# Nanobody interface review: an antibiotic biosynthesis monooxygenase

A glutamate in a loop near the target's C-terminus is the landmark of this site, with four polar side chains of the starting nanobody converging on it. The target, an antibiotic biosynthesis monooxygenase from Enterobacterales, also presents a helix and the face of a sheet to the binder.

Target sequence: MALWQATFIFEKREYDDEFYALNKQIEQATLQSTGYLGMDSFRSADGKRLINNYYWSEREGMDASINDAHHLQAKQKSTQWIAGYQVIIAQIESTHNHQLEHPLQSFSHR

Starting nanobody: QVQLVEYGGGSVQAGGYLRLSCVASGSISSFNSMGWYRQAPGKERELVASININGAALYADSVKGRFTISRDNAKNTVYLQMNSLKPEDTAVYYCAALELGIEPQRYWGQGTQVTVSS

Modelled complex:
């Protein structure tokens, strides 16, 4: 069974009401996407950089979340809200977990 | 603002059982995970059990086979069934939940005392 990861690394500029409205729709689309397993989030030590990791058991669900119309609209206007970002899309070759709360915690011996 | 409230703590003899519940209220978002941590006096807070949005559970080695976590998404509630309790399980138990979002917050309850006497 293949596992899929999208990682969004970014530094924010400033959010407005339009951003919050679009992001809410993006979150709902992600939550409802096929095979969604969850996300976790981290900040760099200086607090400026956020790292959000999202996981799926179905490539189709990941693609649907990424290609959601609200997500694409947010990307087109991202320079208003985001100073810079990096997106990484990956298929996970292997995963291991020891007593750490994580979206992939049930897959640790694969 | 999300608030987590724990119920079900108390005192019990070794070998007994308790069931904890944690109810989320307020401006409720979907949670990626909910779980239980515990802290005994003089010790660091430690993971007891966690359950993901898809129902997958993770347990600390010290509680495997004795504790069971479950969640009721319709009620925004997570439960911890604690069987075969030992004095070493004595601690304050905290509910935790991780919000879904672009800048997700982790929420913590106030804690509930569990005391297991020998």
């Amino acid at each position: 069974m293949a596992l899929w990861q999208a990682t969004f690394i970014f530094e924010k500029r400033e959010y407005d009401d339009e951003f919050y409205a679009l992001n809410k729709q993006i979150e709902q689309a992600t939550l409802q996407s096929t095979g969604y397993l969850g996300m976790d989030s981290f900040r760099s030590a200086d607090g400026k950089r956020l790292i959000n990791n999202y996981y799926w058991s179905e490539r189709e669900g990941m693609d649907a979340s990424i290609n959601d119309a609200h997500h694409l609209q947010a990307k087109q206007k991202s320079t208003q809200w985001i100073a810079g970002y990096q997106v990484i899309i990956a298929q996970i070759e292997s995963t291991h977990n020891h007593q750490l709360e994580h979206p992939l915690q049930s897959f640790s011996h694969r | 603002q999300v608030q987590l409230v724990e119920y079900g703590g108390g005192s019990v003899q070794a070998g007994g059982y308790l069931r904890l519940s944690c109810v989320a209220s307020g401006s409720i978002s979907s949670f990626n995970s909910m779980g239980w941590y515990r802290q005994a006096p003089g010790k660091e807070r430690e993971l007891v059990a966690s359950i993901n949005i898809n129902g997958a559970a993770l347990y600390a080695d010290s509680v495997k086979g004795r504790f069971t976590i479950s969640r009721d998404n319709a009620k925004n509630t997570v439960y911890l069934q604690m069987n075969s309790l030992k004095p070493e399980d004595t601690a304050v138990y905290y509910c935790a939940a991780l919000e879904l979002g672009i800048e997700p917050q982790r929420y913590w309850g106030q804690g509930t005392q569990v005391t297991v006497s020998s």

Structures and outcomes alike are computed: each ranking reflects a predicted interface, not an experiment. Numbering is sequential along each chain, without an antibody scheme. Each mutant is built on and compared with the incumbent, the best design so far.

## CDR3 at the sheet and the C-terminal loop

Gly101Leu, in CDR3, ranks worse than the starting design and is dropped. The glycine lies at the edge of contact with target Glu27, Met39, Asn52 and Tyr54, and leucine makes no firmer contact despite its bulk. Binder Leu100 gains some packing, but binder Ser50 loses its hydrogen bonds to target Glu101 and Gln105. The loop may depend on glycine's small size or backbone freedom.

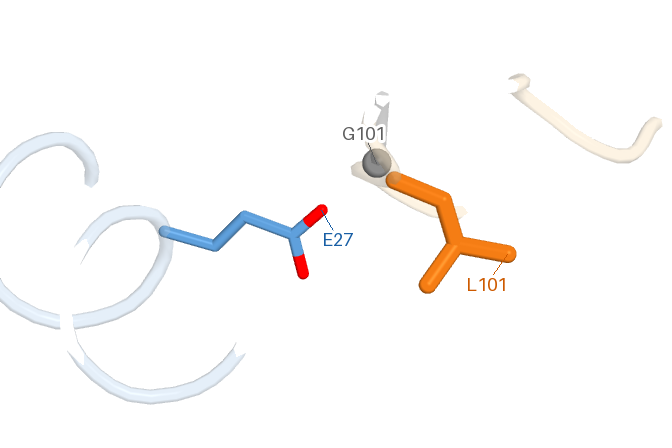
Gly101Leu beside target Glu27, with the old side chain in gray, the new one in orange and the target in blue. These views use one predicted model apiece and draw its polar contacts as dashes; the discussion ignores those that don't recur across predictions.

Arg106Lys, later in CDR3, leaves the ranking about where it was, so arginine stays. Both side chains form a salt bridge with the landmark, target Glu101, which suggests that either positive group serves.

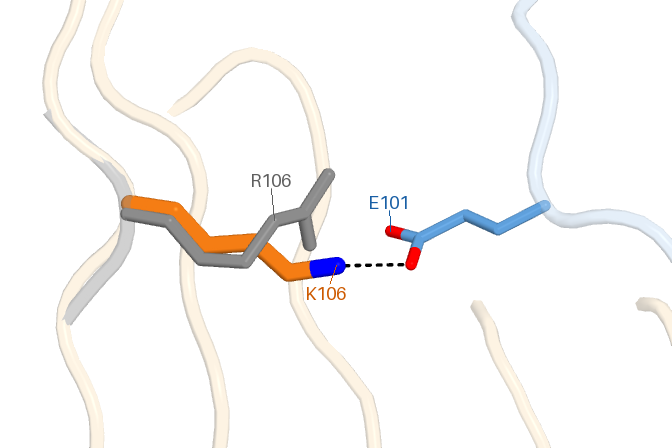
Arg106Lys with target Glu101.

## CDR2 along the C-terminal loop

The CDR2 mutant Asn52Met/Leu58Tyr ranks better and becomes the incumbent. Binder Asn52 hydrogen-bonds to the backbone of target His102 and Pro103, whereas methionine lies against both residues and Glu101. Tyrosine keeps leucine's packing with target Gln99 and Leu100 and exchanges Gln105 for Glu101. Binder Asn54 also engages target Leu37, while binder Ser33 and Tyr37 give up hydrogen bonds to Glu101. Broader packing may outweigh the lost polar contacts, but neither substitution can be credited alone.

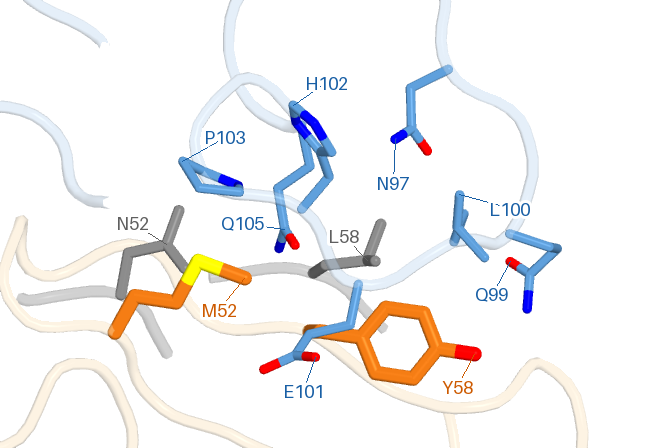
Asn52Met/Leu58Tyr with target Gln99, Leu100, Glu101, His102, Pro103 and Gln105.

With Tyr58Gly, the design ranks about level, and tyrosine is retained. Glycine forfeits the ring's contacts with target Gln99, Leu100 and Glu101, and binder Ser33 and Tyr37 replace Ser50 as hydrogen-bond partners of Glu101. The ring appears dispensable, which points indirectly to Met52 as the more useful half of the preceding pair.

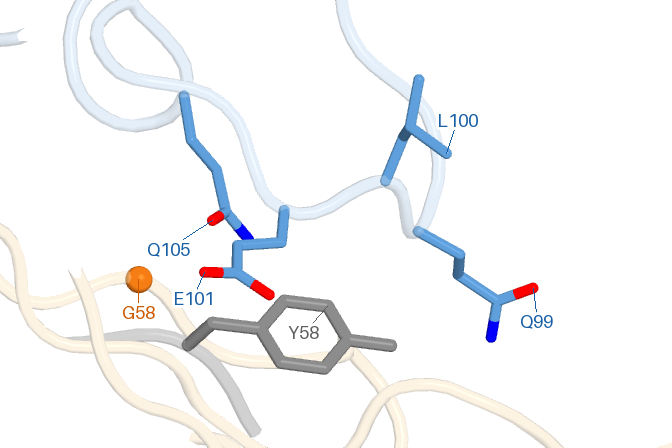
Tyr58Gly with target Gln99, Leu100, Glu101 and Gln105.

## CDR3 around target Met39

Leu100Lys, in CDR3, ranks worse and is set aside. Leucine rests on a patch formed by target Leu31, Tyr36 and Met39, while lysine only grazes Leu31. This largely nonpolar surface probably offers too little to compensate for taking a charged amine out of water.

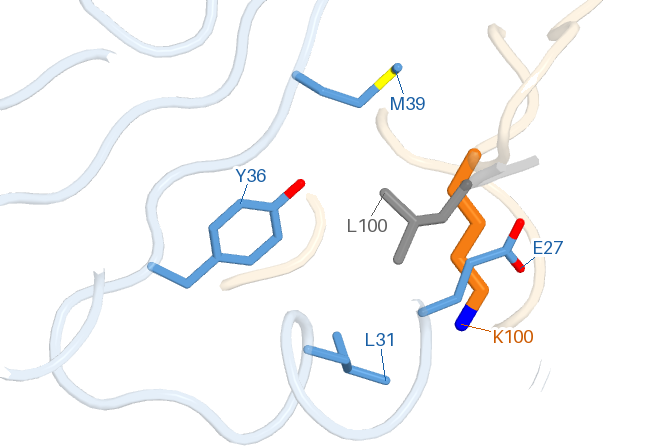
Leu100Lys with target Glu27, Leu31, Tyr36 and Met39.

Pro104Arg, in the same loop, ranks far worse and is discarded. Proline sits against target Met39 and Ser41 on the sheet. The mutant cannot be placed reliably on the target, so its contacts are unknown. A long cationic side chain may fit poorly here, or the loop may need proline's rigidity.

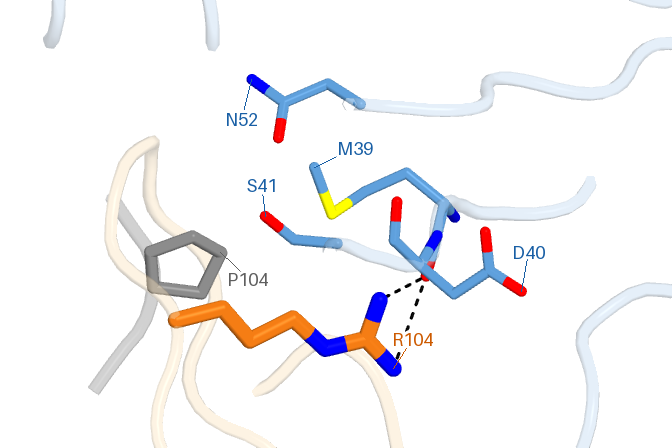
Pro104Arg with target Met39, Asp40, Ser41 and Asn52.

Leu100Pro ranks better, joining Asn52Met/Leu58Tyr in the incumbent. Of leucine's three target partners, proline keeps only Met39 in this model. Elsewhere, binder Tyr58 takes over from Asp61 in hydrogen-bonding to target Gln99. The contacts do not explain the gain. One possibility is that proline holds CDR3 in a suitable shape while remaining nonpolar, which lysine does not.

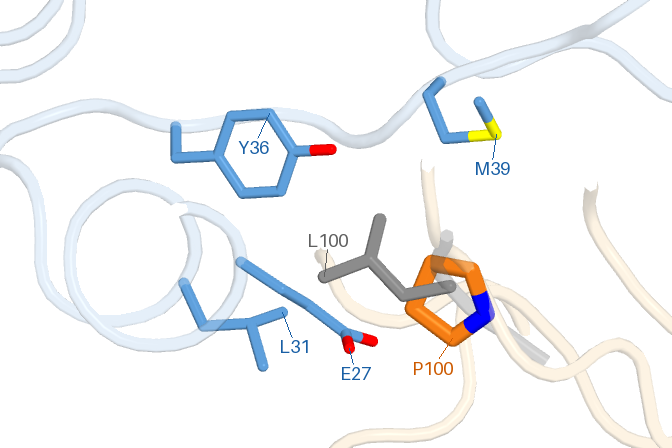
Leu100Pro with target Glu27, Leu31, Tyr36 and Met39.

## CDR2 near target Leu37, Gln99 and Gln105

Asn54Ala makes no appreciable difference to the ranking and is not adopted. The CDR2 asparagine hydrogen-bonds to the backbone of target Leu37 and Pro103, while alanine keeps only the packing against Leu37. Those bonds may be worth little more than the ones the same groups could make with water.

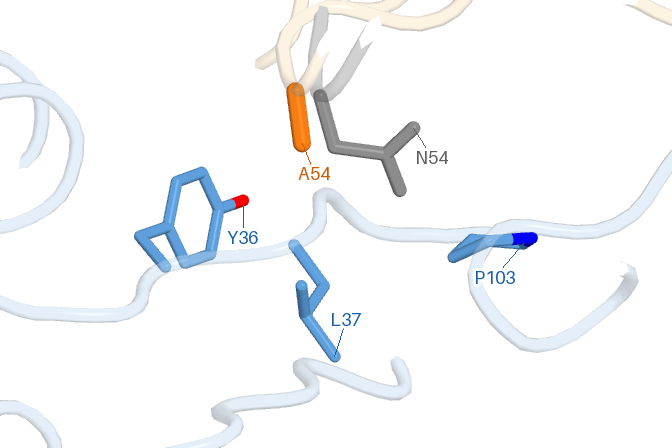
Asn54Ala with target Tyr36, Leu37 and Pro103.

Tyr59Lys ranks alongside the incumbent, which stays in place. The backbone hydrogen bond from binder position 59 to target Gln99 fades to a marginal contact, and binder Tyr58 loses its own bond to Gln99. Neither bond seems decisive.

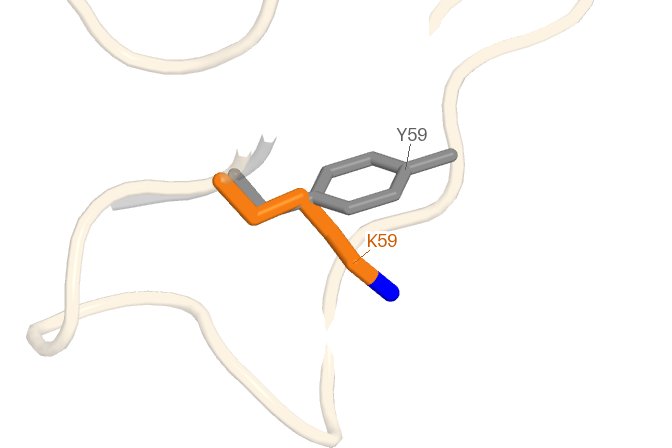
Tyr59Lys, with no target residue near enough to be drawn.

The ranking also holds steady for Ala57Gly, and alanine remains. Both residues hydrogen-bond to target Gln105 through the main chain, an interaction that needs no methyl group.

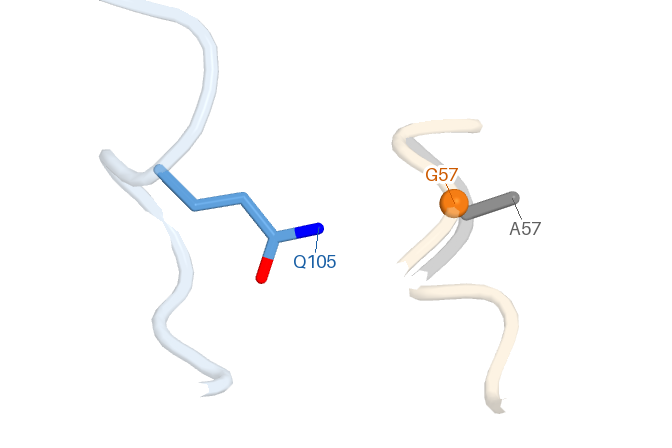
Ala57Gly with target Gln105.

Ser50Tyr/Ile53Thr ranks far worse, and neither substitution is kept. Serine's hydrogen bond to target Glu101 gives way to a tyrosine that lies against Glu101 and Gln105 and bonds to Gln105 and the His102 backbone. Isoleucine brushes target Leu37 and nearby residues, whereas threonine has no stable partner. The nanobody shifts on the target, and binder Asn54 loses its hold on Leu37. The large ring may force that shift despite its added contacts, though the two substitutions cannot be separated here.

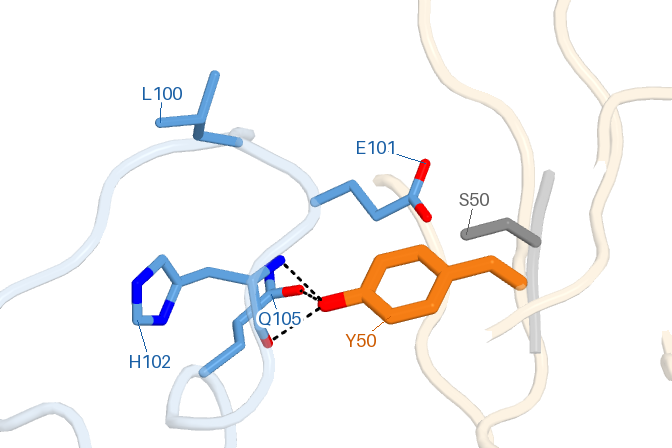
Ser50Tyr with target Leu100, Glu101, His102 and Gln105.

## The sheet and the helix edge

At the CDR3 position facing the sheet's far side, Glu103Trp ranks far worse and is rejected. Glutamate forms a salt bridge with target Arg43 and a hydrogen bond with Tyr15. Tryptophan loses both and instead leans on target Phe10, Arg43 and Leu50. Aromatic bulk is apparently a poor replacement for a carboxylate matched to a positive charge and a hydrogen-bond donor.

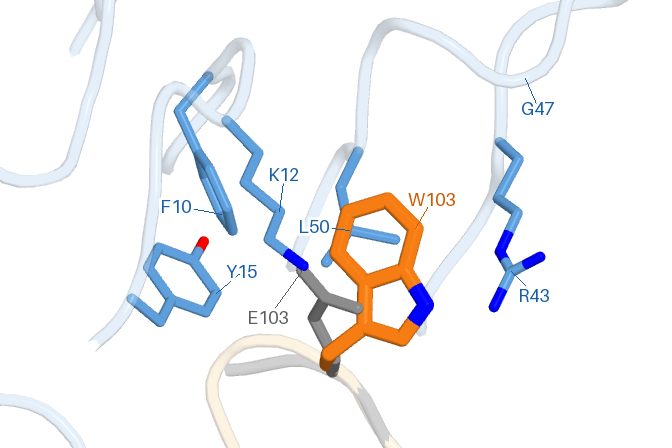
Glu103Trp with target Phe10, Lys12, Tyr15, Arg43 and Leu50.

Ser30Trp, in CDR1, is roughly neutral and is not carried forward. A glancing contact with target Leu31 becomes real packing, and binder Ile53 also settles against that leucine. The added contact brings no evident benefit, perhaps because it lies at the rim of the site.

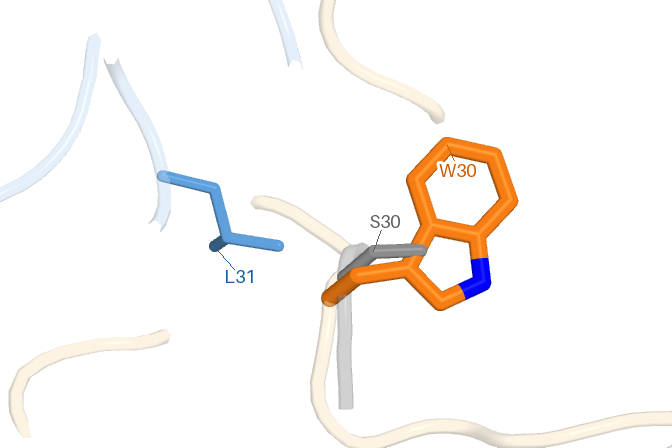
Ser30Trp with target Leu31.

## Across the CDR2 and CDR3 footprint

Ser50Gly ranks worse, so serine stays. Glycine has no hydroxyl to offer target Glu101, and binder Tyr58 also loses its bond to target Gln99. Both mutants at position 50 remove its hydrogen bond to Glu101 and both fall in rank, consistent with a preference for a small donor.

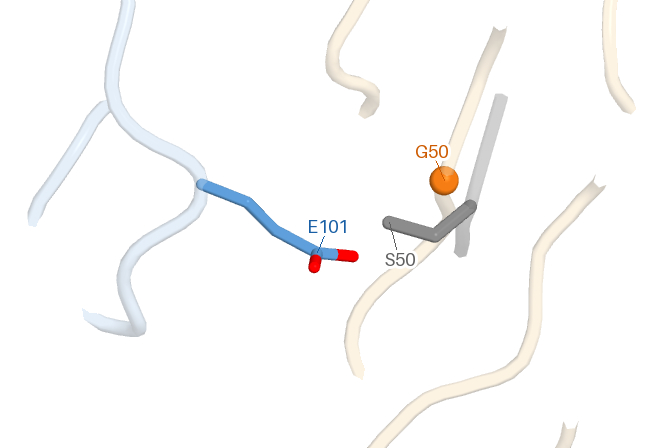
Ser50Gly with target Glu101.

Pro104Lys ranks far worse, leaving the incumbent unchanged. As with arginine, replacing the proline that covers target Met39 and Ser41 leaves no trustworthy model of the complex. Both replacements are long, flexible and positive, so size, lost rigidity and repulsion from target Arg43 all remain possible causes.

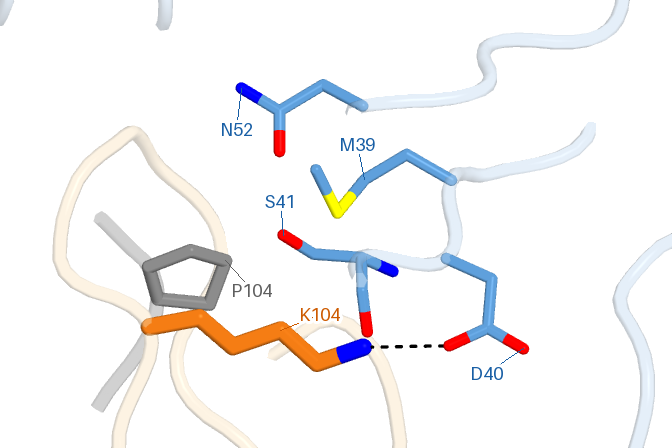
Pro104Lys with target Met39, Asp40, Ser41 and Asn52.

Ala56Gly, in CDR2, ranks on a par with the incumbent and is left out. Alanine rests against target Gln105, while glycine only skims Gln105 and Ser106. This small contact seems to contribute little.

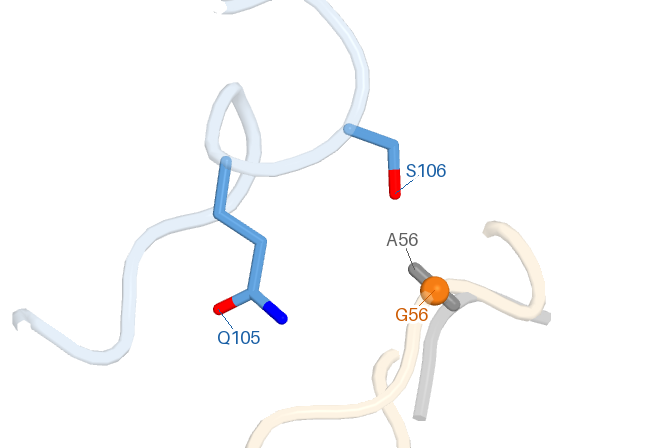
Ala56Gly with target Gln105 and Ser106.

Glu99Leu, in CDR3, ranks better and is carried forward. The glutamate has no consistent target contact, whereas leucine packs against Glu27 on the target helix. Binder Asn32 gains contacts with target Tyr36 and Gly38, although binder Asn54 loses its hydrogen bonds to the target backbone. Removing a negative charge near Glu27 plausibly relieves repulsion, and the new packing may help too.

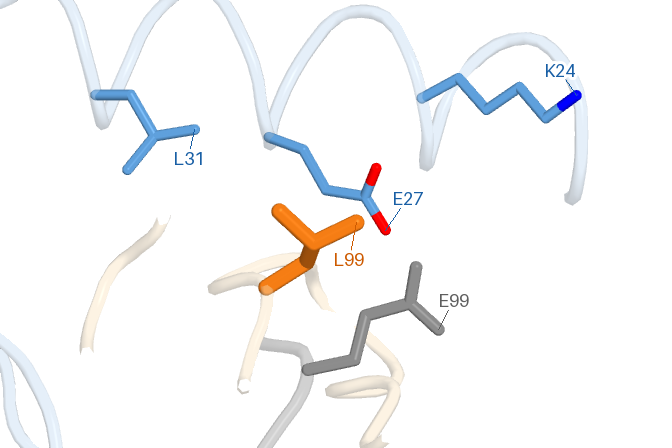
Glu99Leu with target Lys24, Glu27 and Leu31.

## The whole interface

The best design overall is Asn52Met/Leu58Tyr/Glu99Leu/Leu100Pro. It ranks far better than the starting nanobody, and its interface is predicted with confidence.

Final nanobody: QVQLVEYGGGSVQAGGYLRLSCVASGSISSFNSMGWYRQAPGKERELVASIMINGAAYYADSVKGRFTISRDNAKNTVYLQMNSLKPEDTAVYYCAALLPGIEPQRYWGQGTQVTVSS

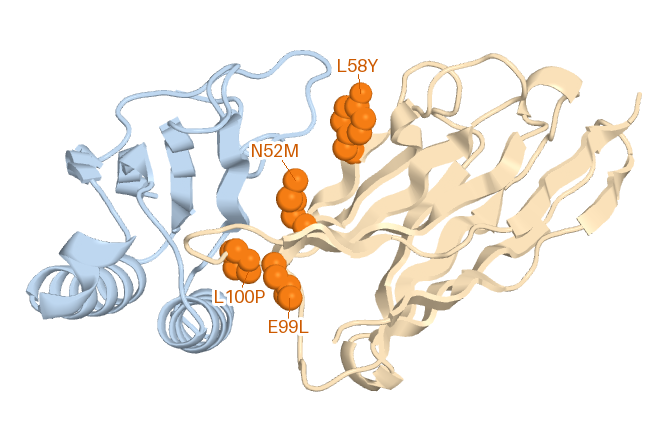
The final complex, with the target in pale blue, the binder in pale orange and the side chains that differ from the start as orange spheres.

Against the helix and sheet, the predictions favor a mostly nonpolar CDR3 segment with one well-placed acid. Binder Leu99 presents an uncharged surface to target Glu27. Binder Pro100, in the final model, covers target Glu27, Thr30, Leu31, Tyr36 and Met39, and glycine is preferred to leucine right after it. Binder Ile102 contacts target Phe10, Phe19 and Ile26, though no mutant tests its importance. The strongest preferences are for binder Glu103, paired with target Arg43 and Tyr15, and binder Pro104, lying on target Met39.

Along the C-terminal loop, the predictions favor a small hydrogen-bond donor at binder position 50 for target Glu101. They also favor the Met52/Tyr58 pair, in which methionine's flexible, nonpolar side chain probably matters more. Binder positions 30, 54, 56 to 59 and 106 each tolerate the substitution tried alone there, making them reasonable places to vary.

The changes to avoid, on these predictions, are lysine at binder position 100, bulk at 101, trading the carboxylate at 103 for an aromatic ring, long positive side chains at 104, and loss of the small hydroxyl-bearing side chain at 50.